# Mutational analysis of an antibody Fv against a Nocardia DUF4351 protein

The target is a DUF4351 domain-containing protein from Nocardia.

Target sequence: MTTAERLRAEGRVQGRAEGEARVLLKLLAAKFGTLPTETVHRIRSADTDELETWTPRVLTATSLDEIFTPG

Starting Fv, numbered sequentially along each chain: VH: EVQLVQSGAEVKKPGESLKISCKGSGYSITDELIGWVRQMPGKGLEWMGIILPLYSYARYSPSFQGQVTISADKSITTAYLQWSSLKASDTAMYYCARDDDLEGRLIFDLWGQGTLVTVSS VL: DIVMTQTPLSSPVTLGQPASISCRSSQSLVNDDGNNLLSWLQQRPGQPPRLLIYEASNRDSGVPDRFSGSGAGTDFTLKISRVEAEDVGVYYCMQTLEFPLTFGGGTKVEIK

A model of the two together, with the target as the first chain:
């Protein structure tokens, strides 16, 4: 893999995570109202695996803590 | 310039159905929170509910739950407010507003021009 | 539901003079981070609402600096340092701390 190919792949991964984080933040705000800064930071720092784990939980969760529970 | 464009004014009779729309001009509202607000003649503002079009996730203020349907069509990037059977008390101006804050702070910074709905016999 | 109460209901003001609008909430609007989740909107006659201030004191982009917001907890104030003709309209406070989102009843600013 060339250096240019690696940089493009890394850019695509980062762009996808940023997009998923933005949407998850919107979904959480719609359900729970304005979010604590710590929650916003956690979501914006997450990778796509974490974001894709958390997002389906929003529909059934009764609190923010339930979103982030391991497992 | 970024704008929310709403469908035109409506004159209806009680019992008729109605669907009004809100669309982003020159951009997609698919991943934005869109709120609907009612303003009855001579009165203040009331939140009706909000929607995230990407997931069709809508949340209603309690007094509007069951009274209206908030929906979206992602393929044409449009949000809707709909009544199955209008009442005279539904006569009002209806606004859509978006929150595009990247931190989910619910800062509704852009508002549509409004849709006047008149319901009378 | 959080009840938002605005005073006065009407504020007639001489051009060039200050105006001050009060908003009081039935419970604290401070979130876990210490931010006050209170916005101010302006509605000019015949126009949609326009965001002026968010989080109690932050001016939205393009809002003139003669508009300022202050306050915390349950008591908030919007000030216009020198009222201009285009400032005529109704001003609303709005809380976004919890659902349902709620507005104050509005304060009409008019030129006397």
């Amino acid at each position: 893999m060339t250096t240019a190919e690696r940089l493009r792949a890394e850019g695509r991964v980062q762009g996808r995570a940023e997009g998923e984080a933005r949407v998850l933040l919107k979904l959480l705000a719609a359900k729970f109202g304005t979010l604590p800064t710590e929650t916003v930071h956690r979501i914006r720092s997450a990778d796509t695996d974490e974001l894709e784990t958390w997002t389906p939980r929003v529909l059934t969760a009764t609190s923010l803590d339930e979103i982030f529970t391991p497992g | 310039e970024v704008q929310l464009v709403q469908s035109g004014a409506e004159v209806k009779k009680p019992g008729e159905s109605l669907k009004i729309s809100c669309k982003g001009s020159g951009y997609s509202i698919t991943d934005e929170l869109i709120g609907w607000v009612r303003q009855m003649p001579g009165k203040g503002l009331e939140w009706m509910g909000i929607i995230l079009p990407l997931y069709s996730y809508a949340r209603y203020s309690p007094s509007f739950q069951g009274q209206v349907t908030i929906s979206a069509d992602k393929s044409i990037t449009t949000a809707y407010l709909q009544w199955s059977s209008l009442k005279a008390s539904d006569t009002a101006m209806y606004y859509c507003a978006r929150d595009d804050d990247l931190e989910g702070r619910l800062i509704f910074d852009l508002w549509g021009q409004g849709t006047l709905v008149t319901v009378s016999s | 539901d959080i009840v938002m109460t605005q005073t006065p209901l009407s504020s007639p003001v001489t051009l060039g003079q200050p105006a001050s609008i009060s908003c009081r909430s039935s419970q604290s609007l401070v979130n876990d981070d210490g931010n006050n989740l209170l916005s101010w909107l302006q509605q000019r006659p015949g126009q949609p609402p326009r965001l002026l201030i968010y989080e109690a004191s932050n001016r939205d982009s393009g809002v003139p600096d003669r508009f300022s917001g202050s306050g915390a907890g349950t008591d908030f104030t919007l000030k216009i340092s020198r009222v201009e003709a285009e400032d005529v309209g109704v001003y609303y406070c709005m809380q976004t701390l919890e659902f349902p989102l709620t507005f104050g009843g509005g304060t009409k600013v008019e030129i006397k």

All structures and binding effects described here come from computation rather than experiment.

## 1. Heavy-chain Arg59Met, Gly104His and Leu106Val

Together, heavy-chain Arg59Met, Gly104His and Leu106Val are predicted to diminish binding sharply. Originally, Arg59 hydrogen-bonds to the backbone of target Lys31, Gly104 grazes target Ala29, Thr34 and Leu35, and Leu106 rests on target Ala29 and Gly33. The variant cannot be placed reliably on the target, so the cause is unresolved. The starting Fv remains the working design.

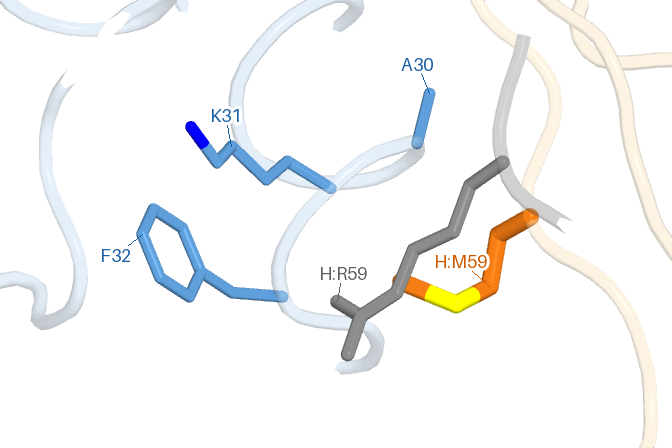
Heavy-chain Arg59Met near target Ala30, Lys31 and Phe32, with the old side chain gray, the new one orange and target residues blue. Here and below, any dashes link polar atoms that lie close in one sampled model; the text counts only contacts that most of the models share.

## 2. Heavy-chain Tyr55Glu, Tyr57Phe and Asp99Leu

With heavy-chain Tyr55Glu, Tyr57Phe and Asp99Leu, predicted binding is essentially unchanged. Glu55 and Phe57 together still cover target Val23, Leu27, Ala30 and Lys31, but no longer reach target Thr55 and Leu59. Leu99 gives up the salt bridge and hydrogen bond to target Lys26. Heavy-chain Glu32 and Asp31 take over those interactions, which may offset the losses. The mutations are not kept.

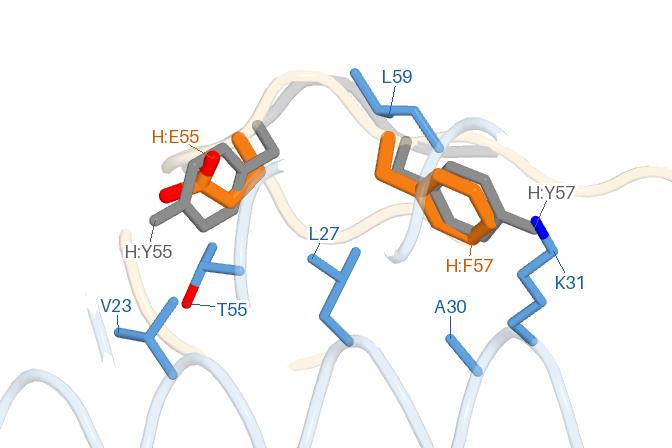
Heavy-chain Tyr57Phe and Tyr55Glu with target Val23, Leu27, Ala30, Lys31, Thr55 and Leu59.

## 3. Heavy-chain Leu106Thr

Heavy-chain Leu106Thr is predicted to be severely damaging and is discarded. No dependable model of the new contacts emerges. Threonine is shorter and more polar than leucine, so it probably covers the surface at target Ala29 and Gly33 poorly.

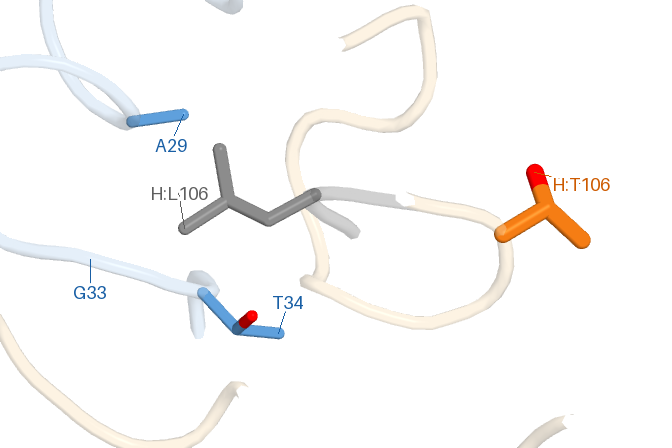
Heavy-chain Leu106Thr, superimposed on the earlier design's pose, beside target Ala29, Gly33 and Thr34.

## 4. Heavy-chain Gly104Asp

Heavy-chain Gly104Asp is predicted to destabilize the complex greatly, so glycine stays. The variant's binding geometry is uncertain. A side chain here may crowd the nearby target Ala29, Thr34 and Leu35, or disfavor a loop shape that glycine allows. Either explanation would also fit the histidine in step 1.

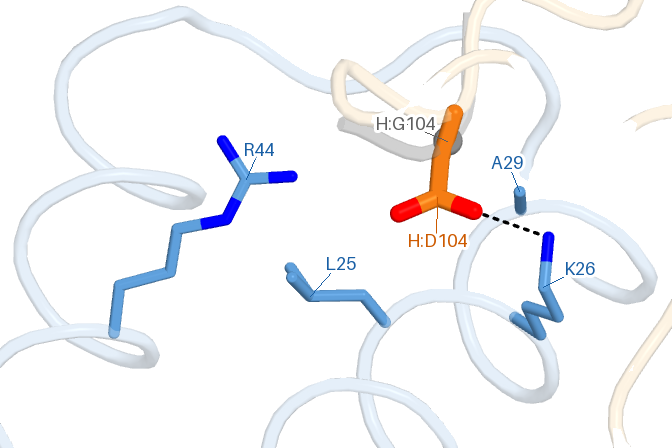
Heavy-chain Gly104Asp with target Leu25, Lys26, Ala29 and Arg44.

## 5. Heavy-chain Leu33Lys

After heavy-chain Leu33Lys, predicted binding is greatly reduced, and the mutation is dropped. Leucine lies against target Lys26 and Ala30, whereas the lysine's contacts cannot be assigned with confidence. A positive charge is plausibly costly at a nonpolar contact next to the target's own lysine.

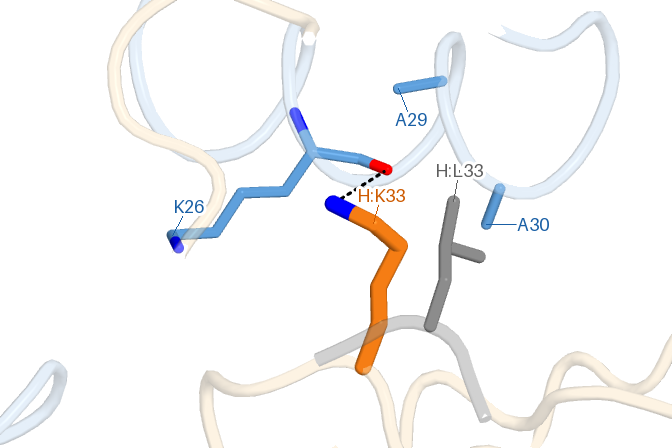
Heavy-chain Leu33Lys beside target Lys26, Ala29 and Ala30.

## 6. Heavy-chain Leu33Trp, Tyr57Trp and Arg59Tyr

The combination of heavy-chain Leu33Trp, Tyr57Trp and Arg59Tyr is predicted to diminish binding severely. The original residues line the target helix from Lys26 to Lys31, and the variant has no well-defined placement. Bulkier rings may not fit there, although no single mutation can be blamed. The working design is still the starting Fv.

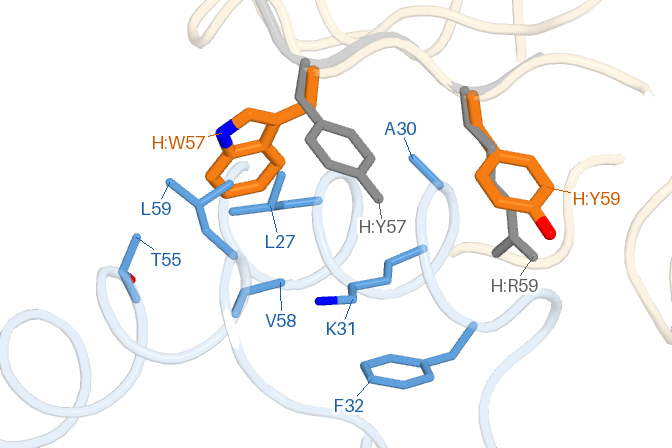
Heavy-chain Tyr57Trp and Arg59Tyr, superimposed on the earlier design's pose, near target residues including Leu27, Ala30, Lys31 and Leu59.

## 7. Light-chain Phe99Tyr

Light-chain Phe99Tyr is predicted to boost binding strongly. The ring keeps its contacts with target Ala30, Phe32 and Gly33, and the residue now hydrogen-bonds to the backbone of target Ala29 and Ala30. Carbonyl groups near the end of a helix often have spare hydrogen-bonding capacity, which the added hydroxyl probably satisfies at no cost in packing. The mutation enters the working design.

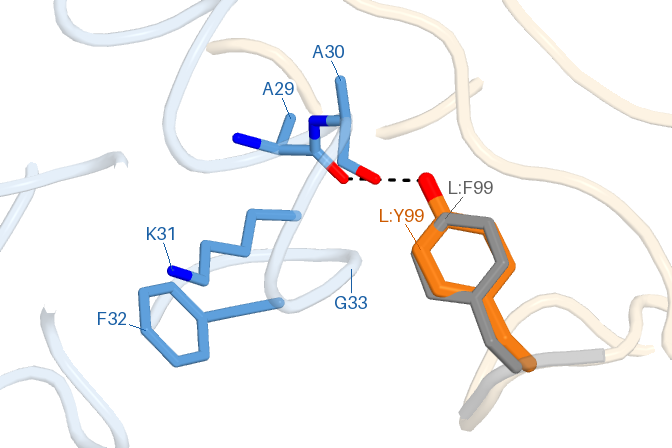
Light-chain Phe99Tyr with target Ala29 through Gly33.

## 8. Heavy-chain Glu103Ile

Heavy-chain Glu103Ile is predicted to be tolerated, without clear benefit. Glutamate touches target Val40, while isoleucine also reaches target Leu25 and Arg44. The contacts do not explain why this broader packing brings no gain. Glutamate is retained.

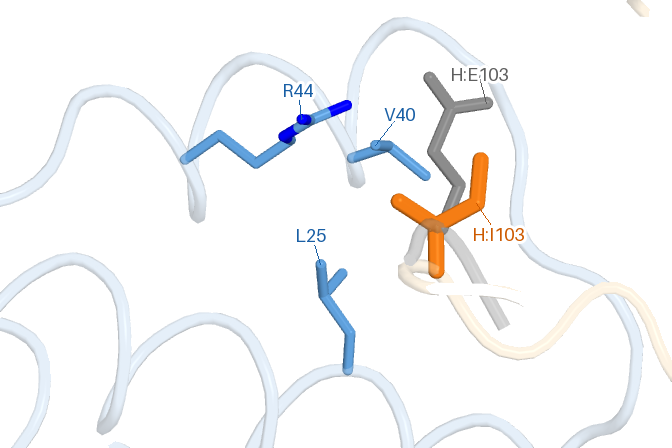
Heavy-chain Glu103Ile near target Leu25, Val40 and Arg44.

## 9. Heavy-chain Asp100Ala

Heavy-chain Asp100Ala leaves predicted binding about the same. The salt bridge to target Arg22 disappears, and alanine only brushes target Lys26, which also loses its bridge to heavy-chain Asp99. These charge pairs seem to contribute little, perhaps because water competes for them. The mutation is not adopted.

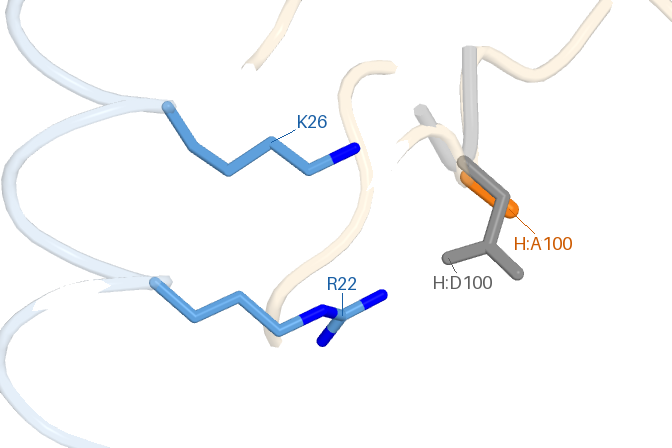
Heavy-chain Asp100Ala with target Arg22 and Lys26.

## 10. Heavy-chain Leu106Phe

Heavy-chain Leu106Phe is predicted to stabilize the complex and is carried forward. Leucine at this stage touches only target Gly33, whereas phenylalanine also covers target Ala29. A broad ring probably suits the space these small residues leave. Elsewhere, light-chain Asp32 gains contact with target Pro36 and hydrogen bonds to target Thr37, while light-chain Asp33 loses its bond to that threonine's backbone.

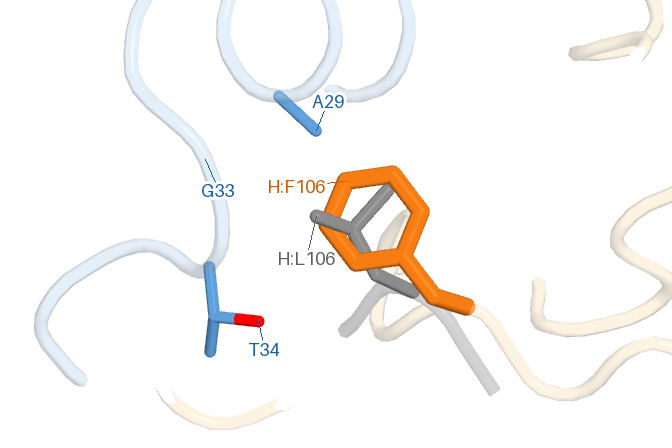
Heavy-chain Leu106Phe beside target Ala29, Gly33 and Thr34.

## 11. Light-chain Asp32Ile

With light-chain Asp32Ile, predicted binding is reduced. Isoleucine still meets target Pro36 but cannot reproduce aspartate's hydrogen bonds to the backbone and side chain of target Thr37. Light-chain Asp33 regains its bond to that backbone, apparently without fully compensating. The working design keeps aspartate.

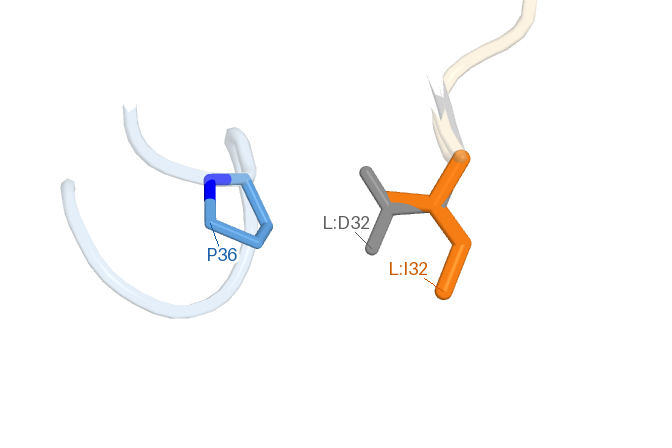
Light-chain Asp32Ile near target Pro36, with the earlier binder superimposed on the new pose.

## 12. Heavy-chain Glu103Ala

Heavy-chain Glu103Ala is predicted to be roughly neutral and is not kept. Alanine preserves the contact with target Val40 but loses the salt bridge that glutamate now makes with target Arg44. Taken with step 8, this suggests that neither charge nor size matters much here.

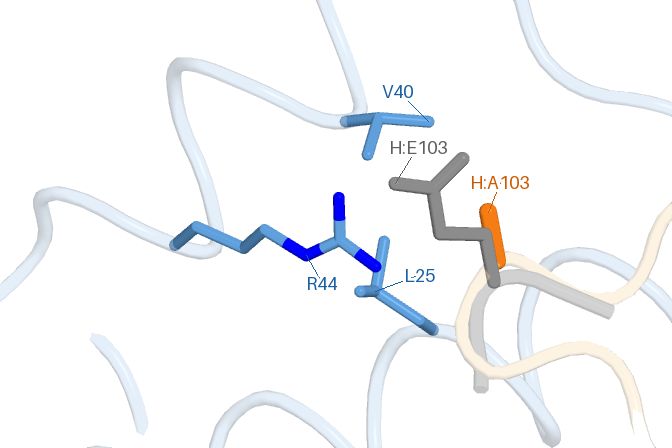
Heavy-chain Glu103Ala with target Leu25, Val40 and Arg44.

## 13. Heavy-chain Tyr57Phe

When heavy-chain Tyr57Phe is made alone, predicted binding is effectively unchanged. Both rings sit against target Leu27, Ala30 and Lys31. Unlike the hydroxyl added in step 7, this one makes no hydrogen bond to the target, which probably makes it dispensable. Tyrosine stays.

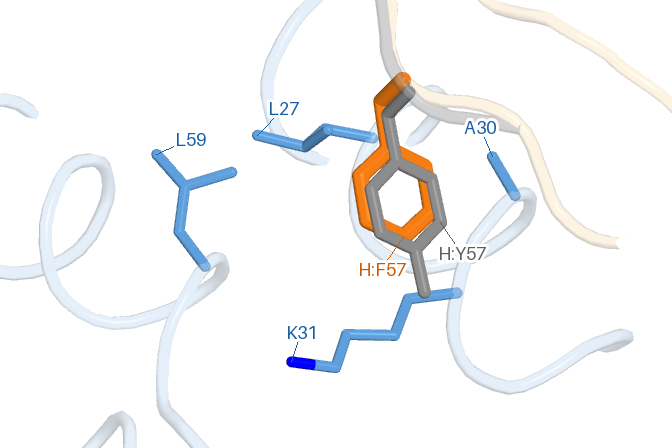
Heavy-chain Tyr57Phe near target Leu27, Ala30, Lys31 and Leu59.

## 14. Heavy-chain Asp31Glu and Asp101Leu, light-chain Asp32Ile

Heavy-chain Asp31Glu and Asp101Leu, combined with light-chain Asp32Ile, are predicted to be advantageous, and all three join the working design. Heavy-chain Glu31 exchanges a salt bridge to target Arg22 for contact with target Val23, keeping its backbone hydrogen bond to target Lys26. Where heavy-chain Asp101 only skimmed that lysine, leucine lies across target Leu25, Lys26 and Ala29. Light-chain Ile32 again forfeits the bonds to target Thr37.

Nearby, heavy-chain Asp100 gains a salt bridge to target Lys26, heavy-chain Gly104 bonds backbone to backbone with target Leu35, and light-chain Asp33 bonds to the backbone of target Thr37. Because Asp32Ile alone is predicted to be damaging, the gain probably depends on one or both heavy-chain mutations. Added nonpolar coverage of the helix is a plausible cause, but neither mutation is tested separately.

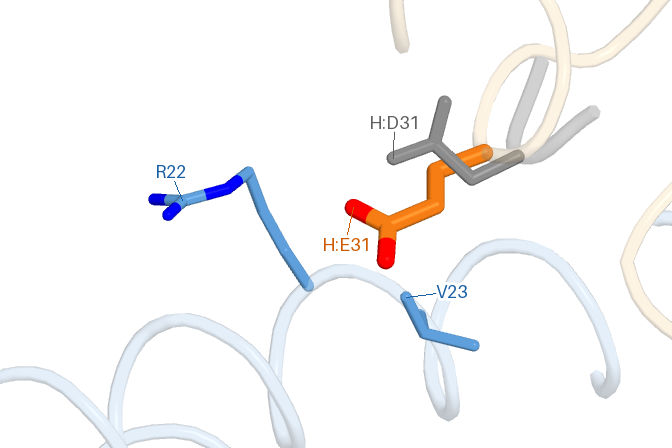
Heavy-chain Asp31Glu with target Arg22 and Val23.

## 15. Heavy-chain Phe106Leu

The heavy-chain reversion Phe106Leu is predicted to destabilize the complex severely. Phenylalanine spans target Ala29, Gly33 and Thr34, of which leucine reaches only Gly33. Target Lys26 also loses its contacts with heavy-chain Leu33 and Asp100, and target Thr55 its contact with heavy-chain Tyr55. The ring may therefore help seat the wider interface, and it is retained.

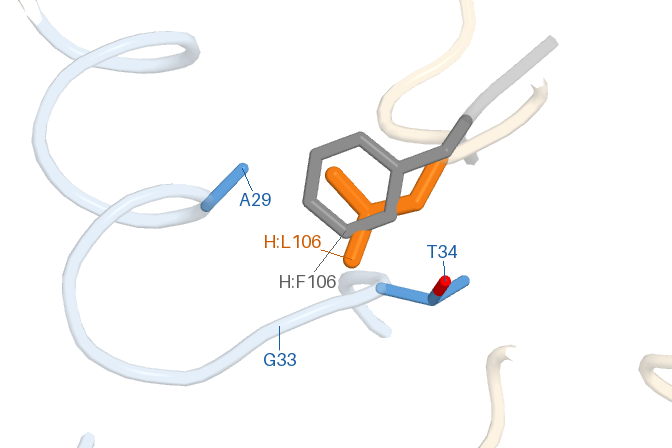
Heavy-chain Phe106Leu beside target Ala29, Gly33 and Thr34.

## Final design and target preferences

The best design comes from step 14, and its predicted binding is greatly improved over the start, with a confidently modelled interface. It carries heavy-chain Asp31Glu, Asp101Leu and Leu106Phe, and light-chain Asp32Ile and Phe99Tyr.

Final sequence: VH: EVQLVQSGAEVKKPGESLKISCKGSGYSITEELIGWVRQMPGKGLEWMGIILPLYSYARYSPSFQGQVTISADKSITTAYLQWSSLKASDTAMYYCARDDLLEGRFIFDLWGQGTLVTVSS VL: DIVMTQTPLSSPVTLGQPASISCRSSQSLVNIDGNNLLSWLQQRPGQPPRLLIYEASNRDSGVPDRFSGSGAGTDFTLKISRVEAEDVGVYYCMQTLEYPLTFGGGTKVEIK

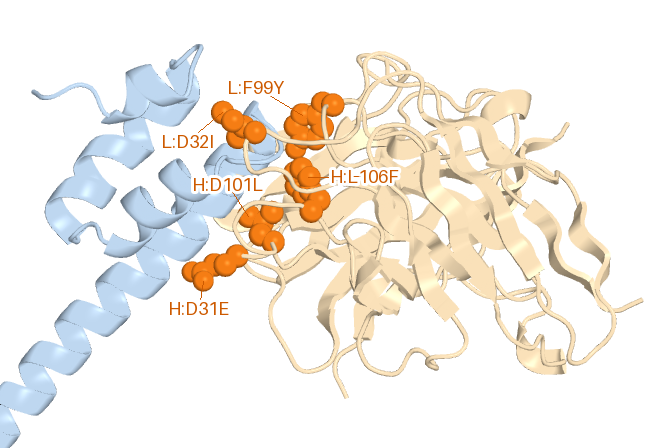
The final complex, with the target pale blue, the binder pale orange and side chains that differ from the start as orange spheres.

The predictions chiefly favor aromatic coverage of the target from Ala29 to Thr34: phenylalanine at heavy-chain 106 for packing, and tyrosine at light-chain 99 for hydrogen bonds to the backbone. They also favor leucine at heavy-chain 33, glycine at heavy-chain 104 and a light-chain hydrogen-bond partner for target Thr37. Heavy-chain Glu31 and Leu101 are supported only as part of a combination. Individual salt bridges from heavy-chain 99, 100 and 103 appear replaceable, as does the hydroxyl of heavy-chain Tyr57.

On the heavy chain, the predictions argue against smaller or polar residues at 106, lysine at 33, aspartate at 104, and introducing bulkier aromatics at 33, 57 and 59 together.